Side-chain substitutions in an antibody Fv against a Vibrio TIR domain-containing protein

The starting design was an antibody Fv modelled against helices and adjoining loops of its target, a TIR domain-containing protein from Vibrio. All structures and binding effects described here were computed, and experiments would be needed to confirm them.

Target sequence: MKIFVSYTTRDAIVTATSLFPVAETLERIGKPYVDVIHNDSADKQSRVERELMSSSLVFLLESSSIQESPWVKWELDNARRLGIPIKSIDVSQGMPSAEQILRVFQG

Starting design: VH: QVQLVQSGAEVKKPGASVKVSCKAFGYTFTDGLMHWVRQAPGQGLEWVGWIHPEKGITRYAQKFQGRVTMTRDTSISTAYMELSRLRSDDTAVYYCARNRGKPEDLALAYWGQGTMVTVSS VL: DIQMTQSPSSVSASVGDRVTIACQASQSIDSYLNWYQQRPGKAPQLLIYKASNLQSGVPSRFSGSGSGTDFTLTINSLQPEDFATYYCQQDYTAPNTFGGGTKLEIK

Computed backbone of the complex, before any changes:
Amino acid sequence: MKIFVSYTTRDAIVTATSLFPVAETLERIGKPYVDVIHNDSADKQSRVERELMSSSLVFLLESSSIQESPWVKWELDNARRLGIPIKSIDVSQGMPSAEQILRVFQG
Amino acid sequence: QVQLVQSGAEVKKPGASVKVSCKAFGYTFTDGLMHWVRQAPGQGLEWVGWIHPEKGITRYAQKFQGRVTMTRDTSISTAYMELSRLRSDDTAVYYCARNRGKPEDLALAYWGQGTMVTVSS
Amino acid sequence: DIQMTQSPSSVSASVGDRVTIACQASQSIDSYLNWYQQRPGKAPQLLIYKASNLQSGVPSRFSGSGSGTDFTLTINSLQPEDFATYYCQQDYTAPNTFGGGTKLEIK
Repeated sequence: MKIFVSYTTRDAIVTATSLFPVAETLERIGKPYVDVIHNDSADKQSRVERELMSSSLVFLLESSSIQESPWVKWELDNARRLGIPIKSIDVSQGMPSAEQILRVFQG
Repeated sequence: QVQLVQSGAEVKKPGASVKVSCKAFGYTFTDGLMHWVRQAPGQGLEWVGWIHPEKGITRYAQKFQGRVTMTRDTSISTAYMELSRLRSDDTAVYYCARNRGKPEDLALAYWGQGTMVTVSS
Repeated sequence: DIQMTQSPSSVSASVGDRVTIACQASQSIDSYLNWYQQRPGKAPQLLIYKASNLQSGVPSRFSGSGSGTDFTLTINSLQPEDFATYYCQQDYTAPNTFGGGTKLEIK
């Protein structure tokens, strides 16, 4: 199961450092793609497009500024149009624990 | 160049099933969705559903849910649509179609030639 | 499901005329609206994608406009080959529904 993680760094709580434990937890469930961590390609935008196209679901980290990100909007619009399920978690008060993440994927 | 080639016309009796194939040429088969669209004689276009070729994930229009099954074989770049418990109002031309390419370009730019399915007693 | 309503269902016109065809969505679809031409006995052909973008190889006498719920296809200076049926389709979300069609007939 490939998991595309959608997030914005417009909120200070969301950084490469704070995203790393989220990616580690998701590795217990499937294969996460977190752009700031995993995108080592020369054409970064093309990589993001391919990863989204091939994803089984989108995991959205809802921080305070999420609706201001054109990239998040693009990712969610295309997930909807491709019929890729979206699961989300509110991170406005802090990045989630492993237990909180795993609870979102129970079901 | 992109080309979609469909299987030949079928004549079926009510209650039977039909499986239409669509072979893709000239592009990476797993790069987009394969849609199925039908057209009854003298009528408009009706979206049946799509399949994601890499993942096998499907979406069907509600009226076909439970009677249609879309599958694919990626080793031969071929999509399939099977419609069961046929009735006379399933008589139509069935098209496969695929998008322009990029994720935002979902418009159906490439169409198969169509497969006539006739259901009569 | 999003319903797509086309009007008129048919129109009679002469070569050289300007024709407009309307398409209305039951809810906002932003600009995710496509137009197709279908000649008798042929598969449909894409004319316009994302409301206003002309598909490669389509004559410039075709144009599209609109956003939200109301869209139009305009054909300037009709040619004999333009007498066909025209369909709109939304690709905002699945099911990617079509309009009922508009038949353009020679007067």

Residues are numbered sequentially along each chain, and binder residues are marked VH or VL. At the start, CDR-H1 and CDR-H2 together lay against target Met53, Ser54, Leu82 and Gly83. CDR-H3 reached target Met53 and Arg81, while the VL loops met target Arg80 and Arg81. Each variant was built from and compared with the reference, the best design up to that point.

The first variant put aspartate in place of VH Pro103 and isoleucine in place of VH Leu106, which had rested against target Met53 and Arg81, respectively. The pair was predicted to be harmful. No reliable pose emerged. Losing proline may have loosened CDR-H3 and set a charge beside the methionine, but the isoleucine could also have contributed.

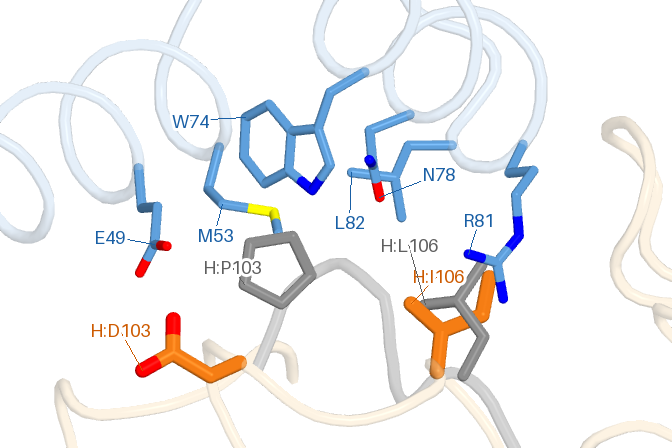
Aspartate in place of VH Pro103 and isoleucine in place of VH Leu106 near target Met53 and Arg81, with old side chains gray, new ones orange and target residues blue. The close-ups each come from a single predicted structure, whose polar contacts are dashed; a bond that most other predictions lack is treated as absent in the text.

Next came isoleucine in place of VH Leu33, which touched target Leu82, and alanine in place of VH Glu104, which sat near the like charge of target Glu49 and hydrogen-bonded through its backbone to target Arg81. These were predicted to be harmless, without improving on the reference. The Leu82 contact and backbone bond both survived, and removing the charge brought no evident reward.

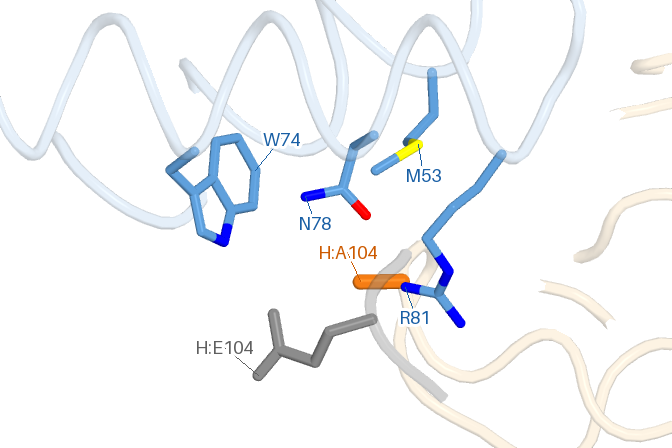
Alanine in place of VH Glu104, with target Met53, Trp74, Asn78 and Arg81.

Phenylalanine in place of VH Leu33 altered the contact with target Leu82 by itself. It was predicted to be harmful, and the binder could not be placed with confidence. Since isoleucine had been tolerated, the site probably lacked room for an aromatic ring.

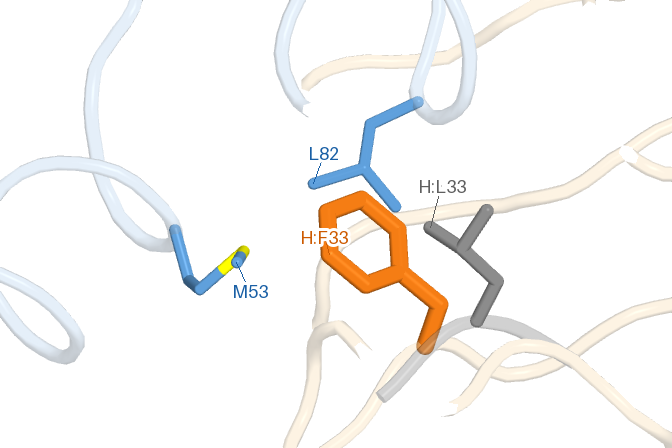
Phenylalanine in place of VH Leu33, with target Met53 and Leu82.

Serine in place of VH Trp50 was combined with glutamate in place of VL Tyr92. The tryptophan had covered target Leu82 and Gly83, while the tyrosine lay against target Arg80 and bonded to it through its own backbone. The predicted effect was harmful. The pose was uncertain, and losing either ring could plausibly have cost useful packing.

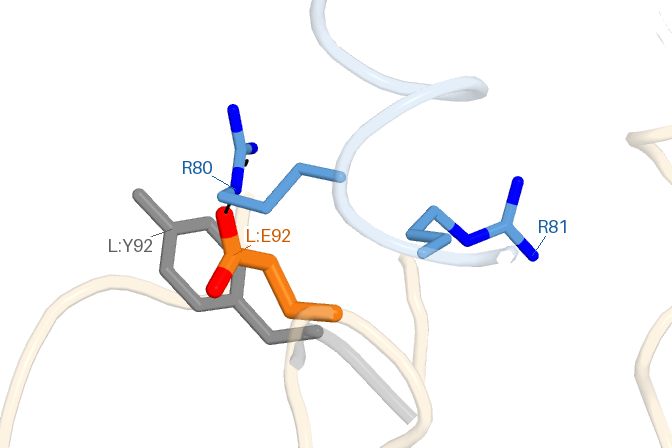
Glutamate in place of VL Tyr92, with target Arg80 and Arg81.

Another variant had isoleucine in place of VH His52, which hydrogen-bonded to the backbone of target Met53, and aspartate in place of VL Tyr92, the neighbour of target Arg80. This too was predicted to be harmful. Without a dependable pose, neither substitution could be singled out as the cause.

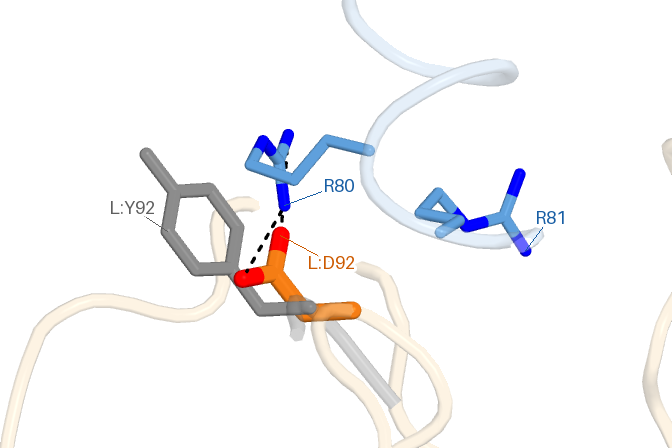
Aspartate in place of VL Tyr92, with target Arg80 and Arg81.

Isoleucine in place of VH Trp50 changed only the side chain over target Leu82 and Gly83. That was enough for a harmful prediction, with no settled pose. Hydrophobic character was apparently insufficient here, perhaps because a short, branched side chain cannot match the broad face of an indole.

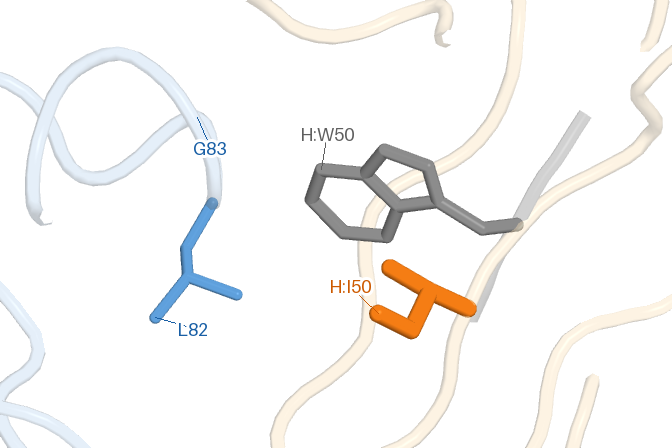
Isoleucine in place of VH Trp50, with target Leu82 and Gly83.

Asparagine in place of VH Asp31, which had no consistent target contact, accompanied lysine in place of VL Tyr92, beside target Arg80. Together they were predicted to be harmful, and no trustworthy pose was found. Repulsion between lysine and the target arginines was a reasonable suspect, although an effect of the asparagine could not be excluded.

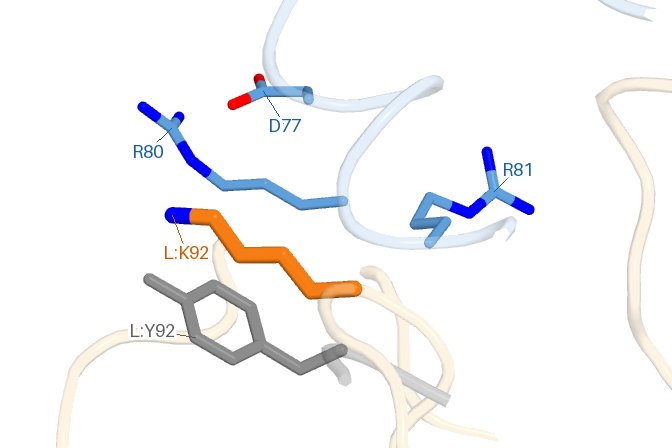
Lysine in place of VL Tyr92, with target Asp77, Arg80 and Arg81.

Phenylalanine in place of VL Tyr92 removed just the hydroxyl from the residue lying against target Arg80. The change was predicted to be harmless, and the starting design remained the reference. Both the packing and the backbone hydrogen bond persisted, suggesting that the ring served well enough without its hydroxyl.

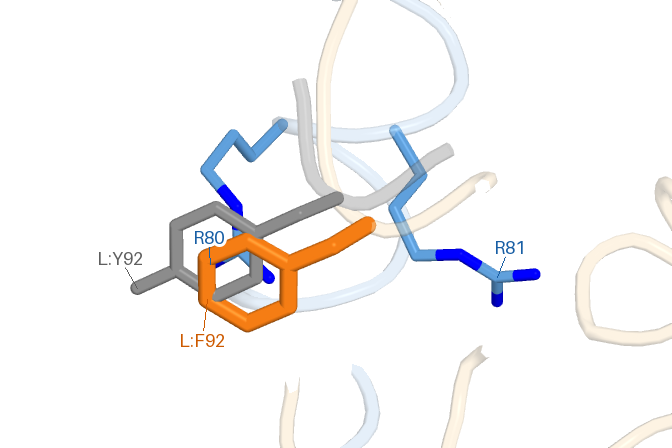
Phenylalanine in place of VL Tyr92, with target Arg80 and Arg81.

With threonine in place of VH Glu104, the residue near target Glu49 and Arg81 became smaller and uncharged. The prediction was again harmless, leaving the reference unchanged. Threonine kept the backbone bond to Arg81 and touched target Trp74 and Asn78, while VH Leu33 shifted from target Leu82 to Met53. As with alanine, relieving the like-charge pairing seemed to count for little.

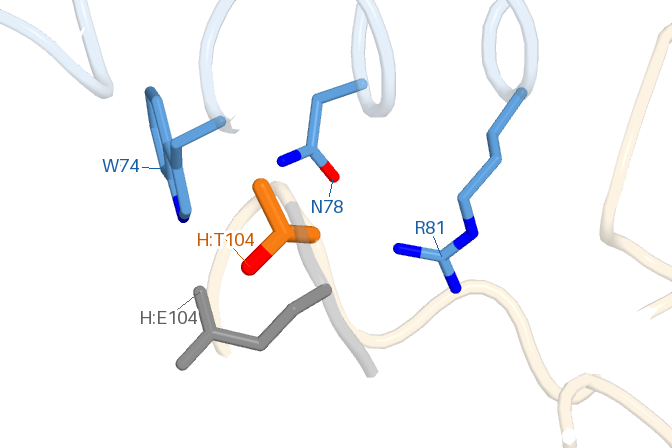
Threonine in place of VH Glu104, with target Trp74, Asn78 and Arg81.

Serine in place of VH Lys55 was paired with threonine in place of VL Asp91. The lysine had touched target Ser54 and bonded to its backbone, and the aspartate had made a salt bridge and a backbone hydrogen bond with target Arg81. This variant was predicted to be helpful and became the reference.

The serine still touched Ser54, and the threonine kept the backbone bond while exchanging the salt bridge for a hydrogen bond. Elsewhere, VH Trp50, VH Arg59 and VL Ala94 gained bonds to the target backbone at Leu82, Ser56 and Arg80, respectively, though VH Leu33 left target Leu82 and VH His52 lost its bond to target Met53. The benefit may have come from this reseating of the Fv.

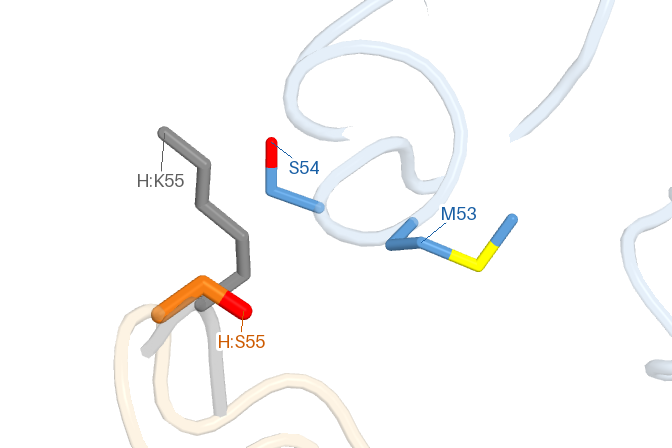
Serine in place of VH Lys55, with target Met53 and Ser54 and the old binder laid onto the new pose.

Methionine was then tried in place of VH Trp50, which now both covered target Leu82 and bonded to its backbone. The substitution was predicted to be harmful. Methionine kept the packing but not the bond, and CDR-L3 lost contacts with target Arg80 and Arg81. Taken with the serine and isoleucine variants, this suggested that the rigid indole helped seat the wider interface.

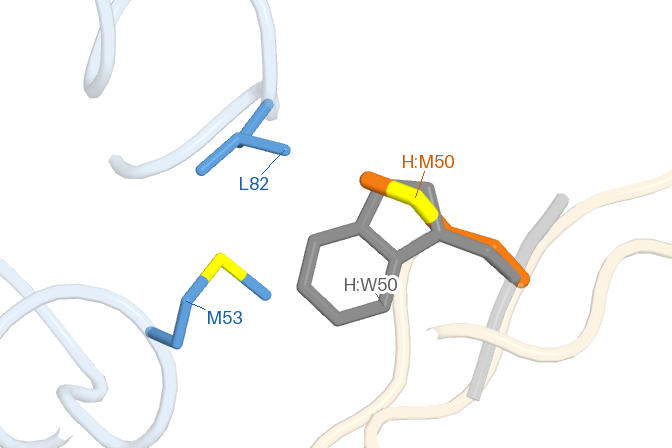
Methionine in place of VH Trp50, with target Met53 and Leu82.

The next variant carried asparagine in place of VH Ile57, which touched target Ser54, and phenylalanine in place of VH Glu104. In this reference the glutamate lay against target Met53 and Asn78, still near Glu49 and bonded to Arg81. The pair was predicted to be very helpful, and both substitutions were carried forward.

The phenylalanine nestled among target Glu49, Leu52, Met53, Trp74, Asn78 and Leu82, keeping its backbone bond to Arg81. The asparagine hydrogen-bonded to the backbone of target Met53 and Ser55. A salt bridge formed between VH Glu54 and target Arg50, while one between VH Lys102 and target Glu49 disappeared. Filling a largely hydrophobic pocket and satisfying backbone groups could each have contributed to the large gain, and their shares were not separated.

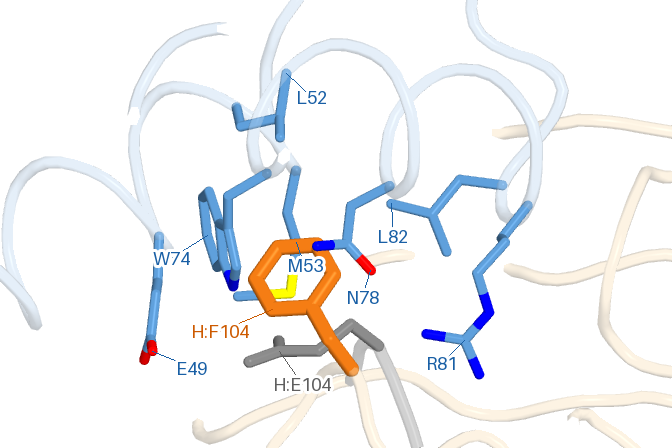
Phenylalanine in place of VH Glu104, with target Glu49, Leu52, Met53, Trp74, Asn78, Arg81 and Leu82.

Isoleucine in place of VL Ala94 enlarged a residue whose backbone bonded to that of target Arg80. The predicted result was harmful. Isoleucine reached target Gly83, but the backbone bond vanished, as did the contact of VL Thr93 with Arg80 and the bond from VL Asn96 to target Arg81. The added bulk probably kept CDR-L3 from approaching closely.

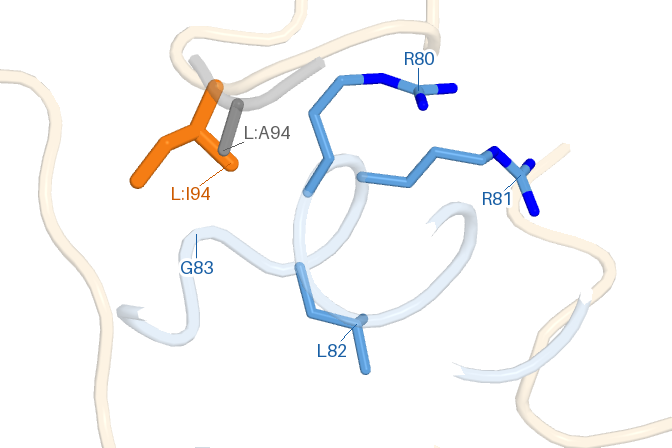
Isoleucine in place of VL Ala94, with target Arg80, Arg81, Leu82 and Gly83.

Tyrosine in place of VH His52 put a larger ring where histidine rested on target Met53. Predicted to be helpful, it entered the reference. The tyrosine spread across target Arg50, Met53 and Ser54, and VH Ser55 gained a hydrogen bond to Ser54. This broader contact seemed to outweigh the loss of the salt bridge between VH Glu54 and target Arg50.

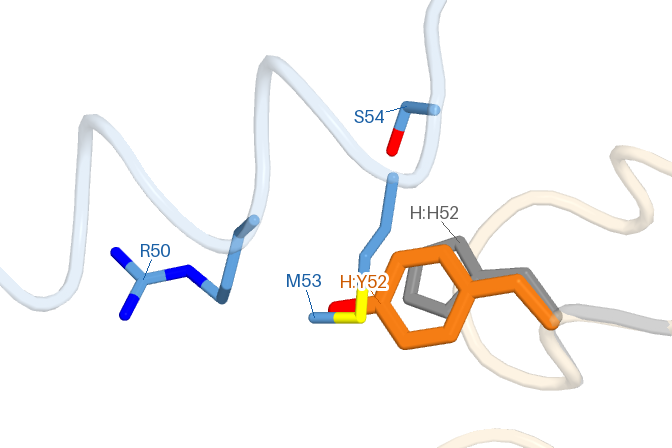
Tyrosine in place of VH His52, with target Arg50, Met53 and Ser54.

Aspartate in place of VL Thr91, which hydrogen-bonded to target Arg81, restored the starting residue. It was predicted to be harmless but no better, so threonine stayed. The salt bridge returned, while VH Asp105 lost its backbone bond to Arg81, perhaps an even trade. This hinted that VH Ser55 had driven the earlier paired gain, although the surrounding design had since changed.

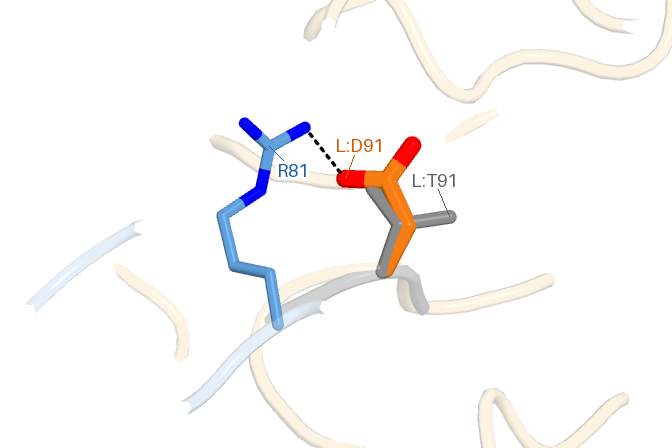
Aspartate in place of VL Thr91, with target Arg81.

Glutamate in place of VH Tyr52 came with glutamate in place of VL Asn96. The tyrosine had spanned target Arg50, Met53 and Ser54, and the asparagine had bonded to the backbone of target Arg81. The combination was predicted to be harmful. VH Glu52 only grazed Met53 and Ser54, and VL Glu96 made no lasting contact. Either loss could have mattered, since glutamate has no ring for packing and, when charged, no side-chain hydrogen to donate to a backbone carbonyl.

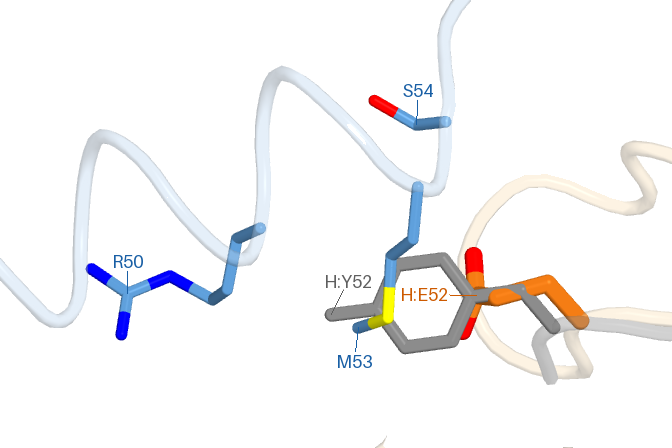
Glutamate in place of VH Tyr52, with target Arg50, Met53 and Ser54.

The best design overall differed from the start by VH Tyr52, Ser55, Asn57 and Phe104 and by VL Thr91. It was predicted to be far better than the starting design, and its interface was modelled with confidence.

Final design: VH: QVQLVQSGAEVKKPGASVKVSCKAFGYTFTDGLMHWVRQAPGQGLEWVGWIYPESGNTRYAQKFQGRVTMTRDTSISTAYMELSRLRSDDTAVYYCARNRGKPFDLALAYWGQGTMVTVSS VL: DIQMTQSPSSVSASVGDRVTIACQASQSIDSYLNWYQQRPGKAPQLLIYKASNLQSGVPSRFSGSGSGTDFTLTINSLQPEDFATYYCQQTYTAPNTFGGGTKLEIK

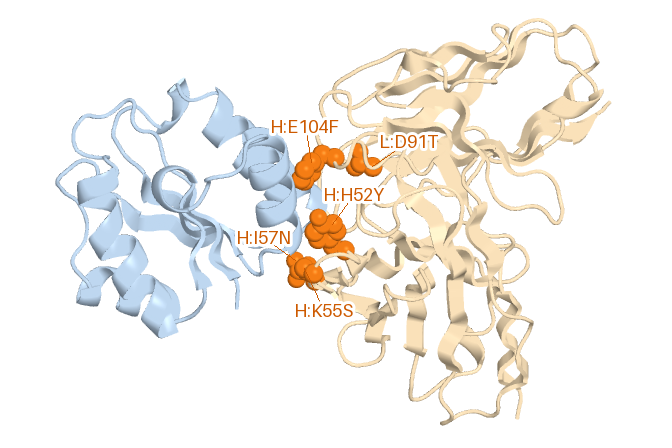
The whole final complex, with the target pale blue, the binder pale orange and the side chains that differ from the start as orange spheres.

Against this target, the predictions favored aromatic side chains around the hydrophobic patch at target Met53 and Leu82: tryptophan at VH 50, tyrosine at VH 52 and phenylalanine at VH 104, reaching toward target Trp74. Beside them they favored small polar residues, serine at VH 55 and asparagine at VH 57, although positions 55, 57 and 104 improved only in paired substitutions. Along target Arg80 and Arg81, they favored a close-fitting CDR-L3, with threonine or aspartate at VL 91, tyrosine or phenylalanine at VL 92, alanine at VL 94 and probably asparagine at VL 96.

The predictions disfavored replacing VH Trp50 and adding bulk at VH 33 or VL 94. Variants with new charges at VH 52, VH 103, VL 92 or VL 96 also fared worse, though each carried a second substitution. Overall, well-fitted rings and hydrogen bonds to the target backbone appeared to matter more to predicted binding than any particular salt bridge.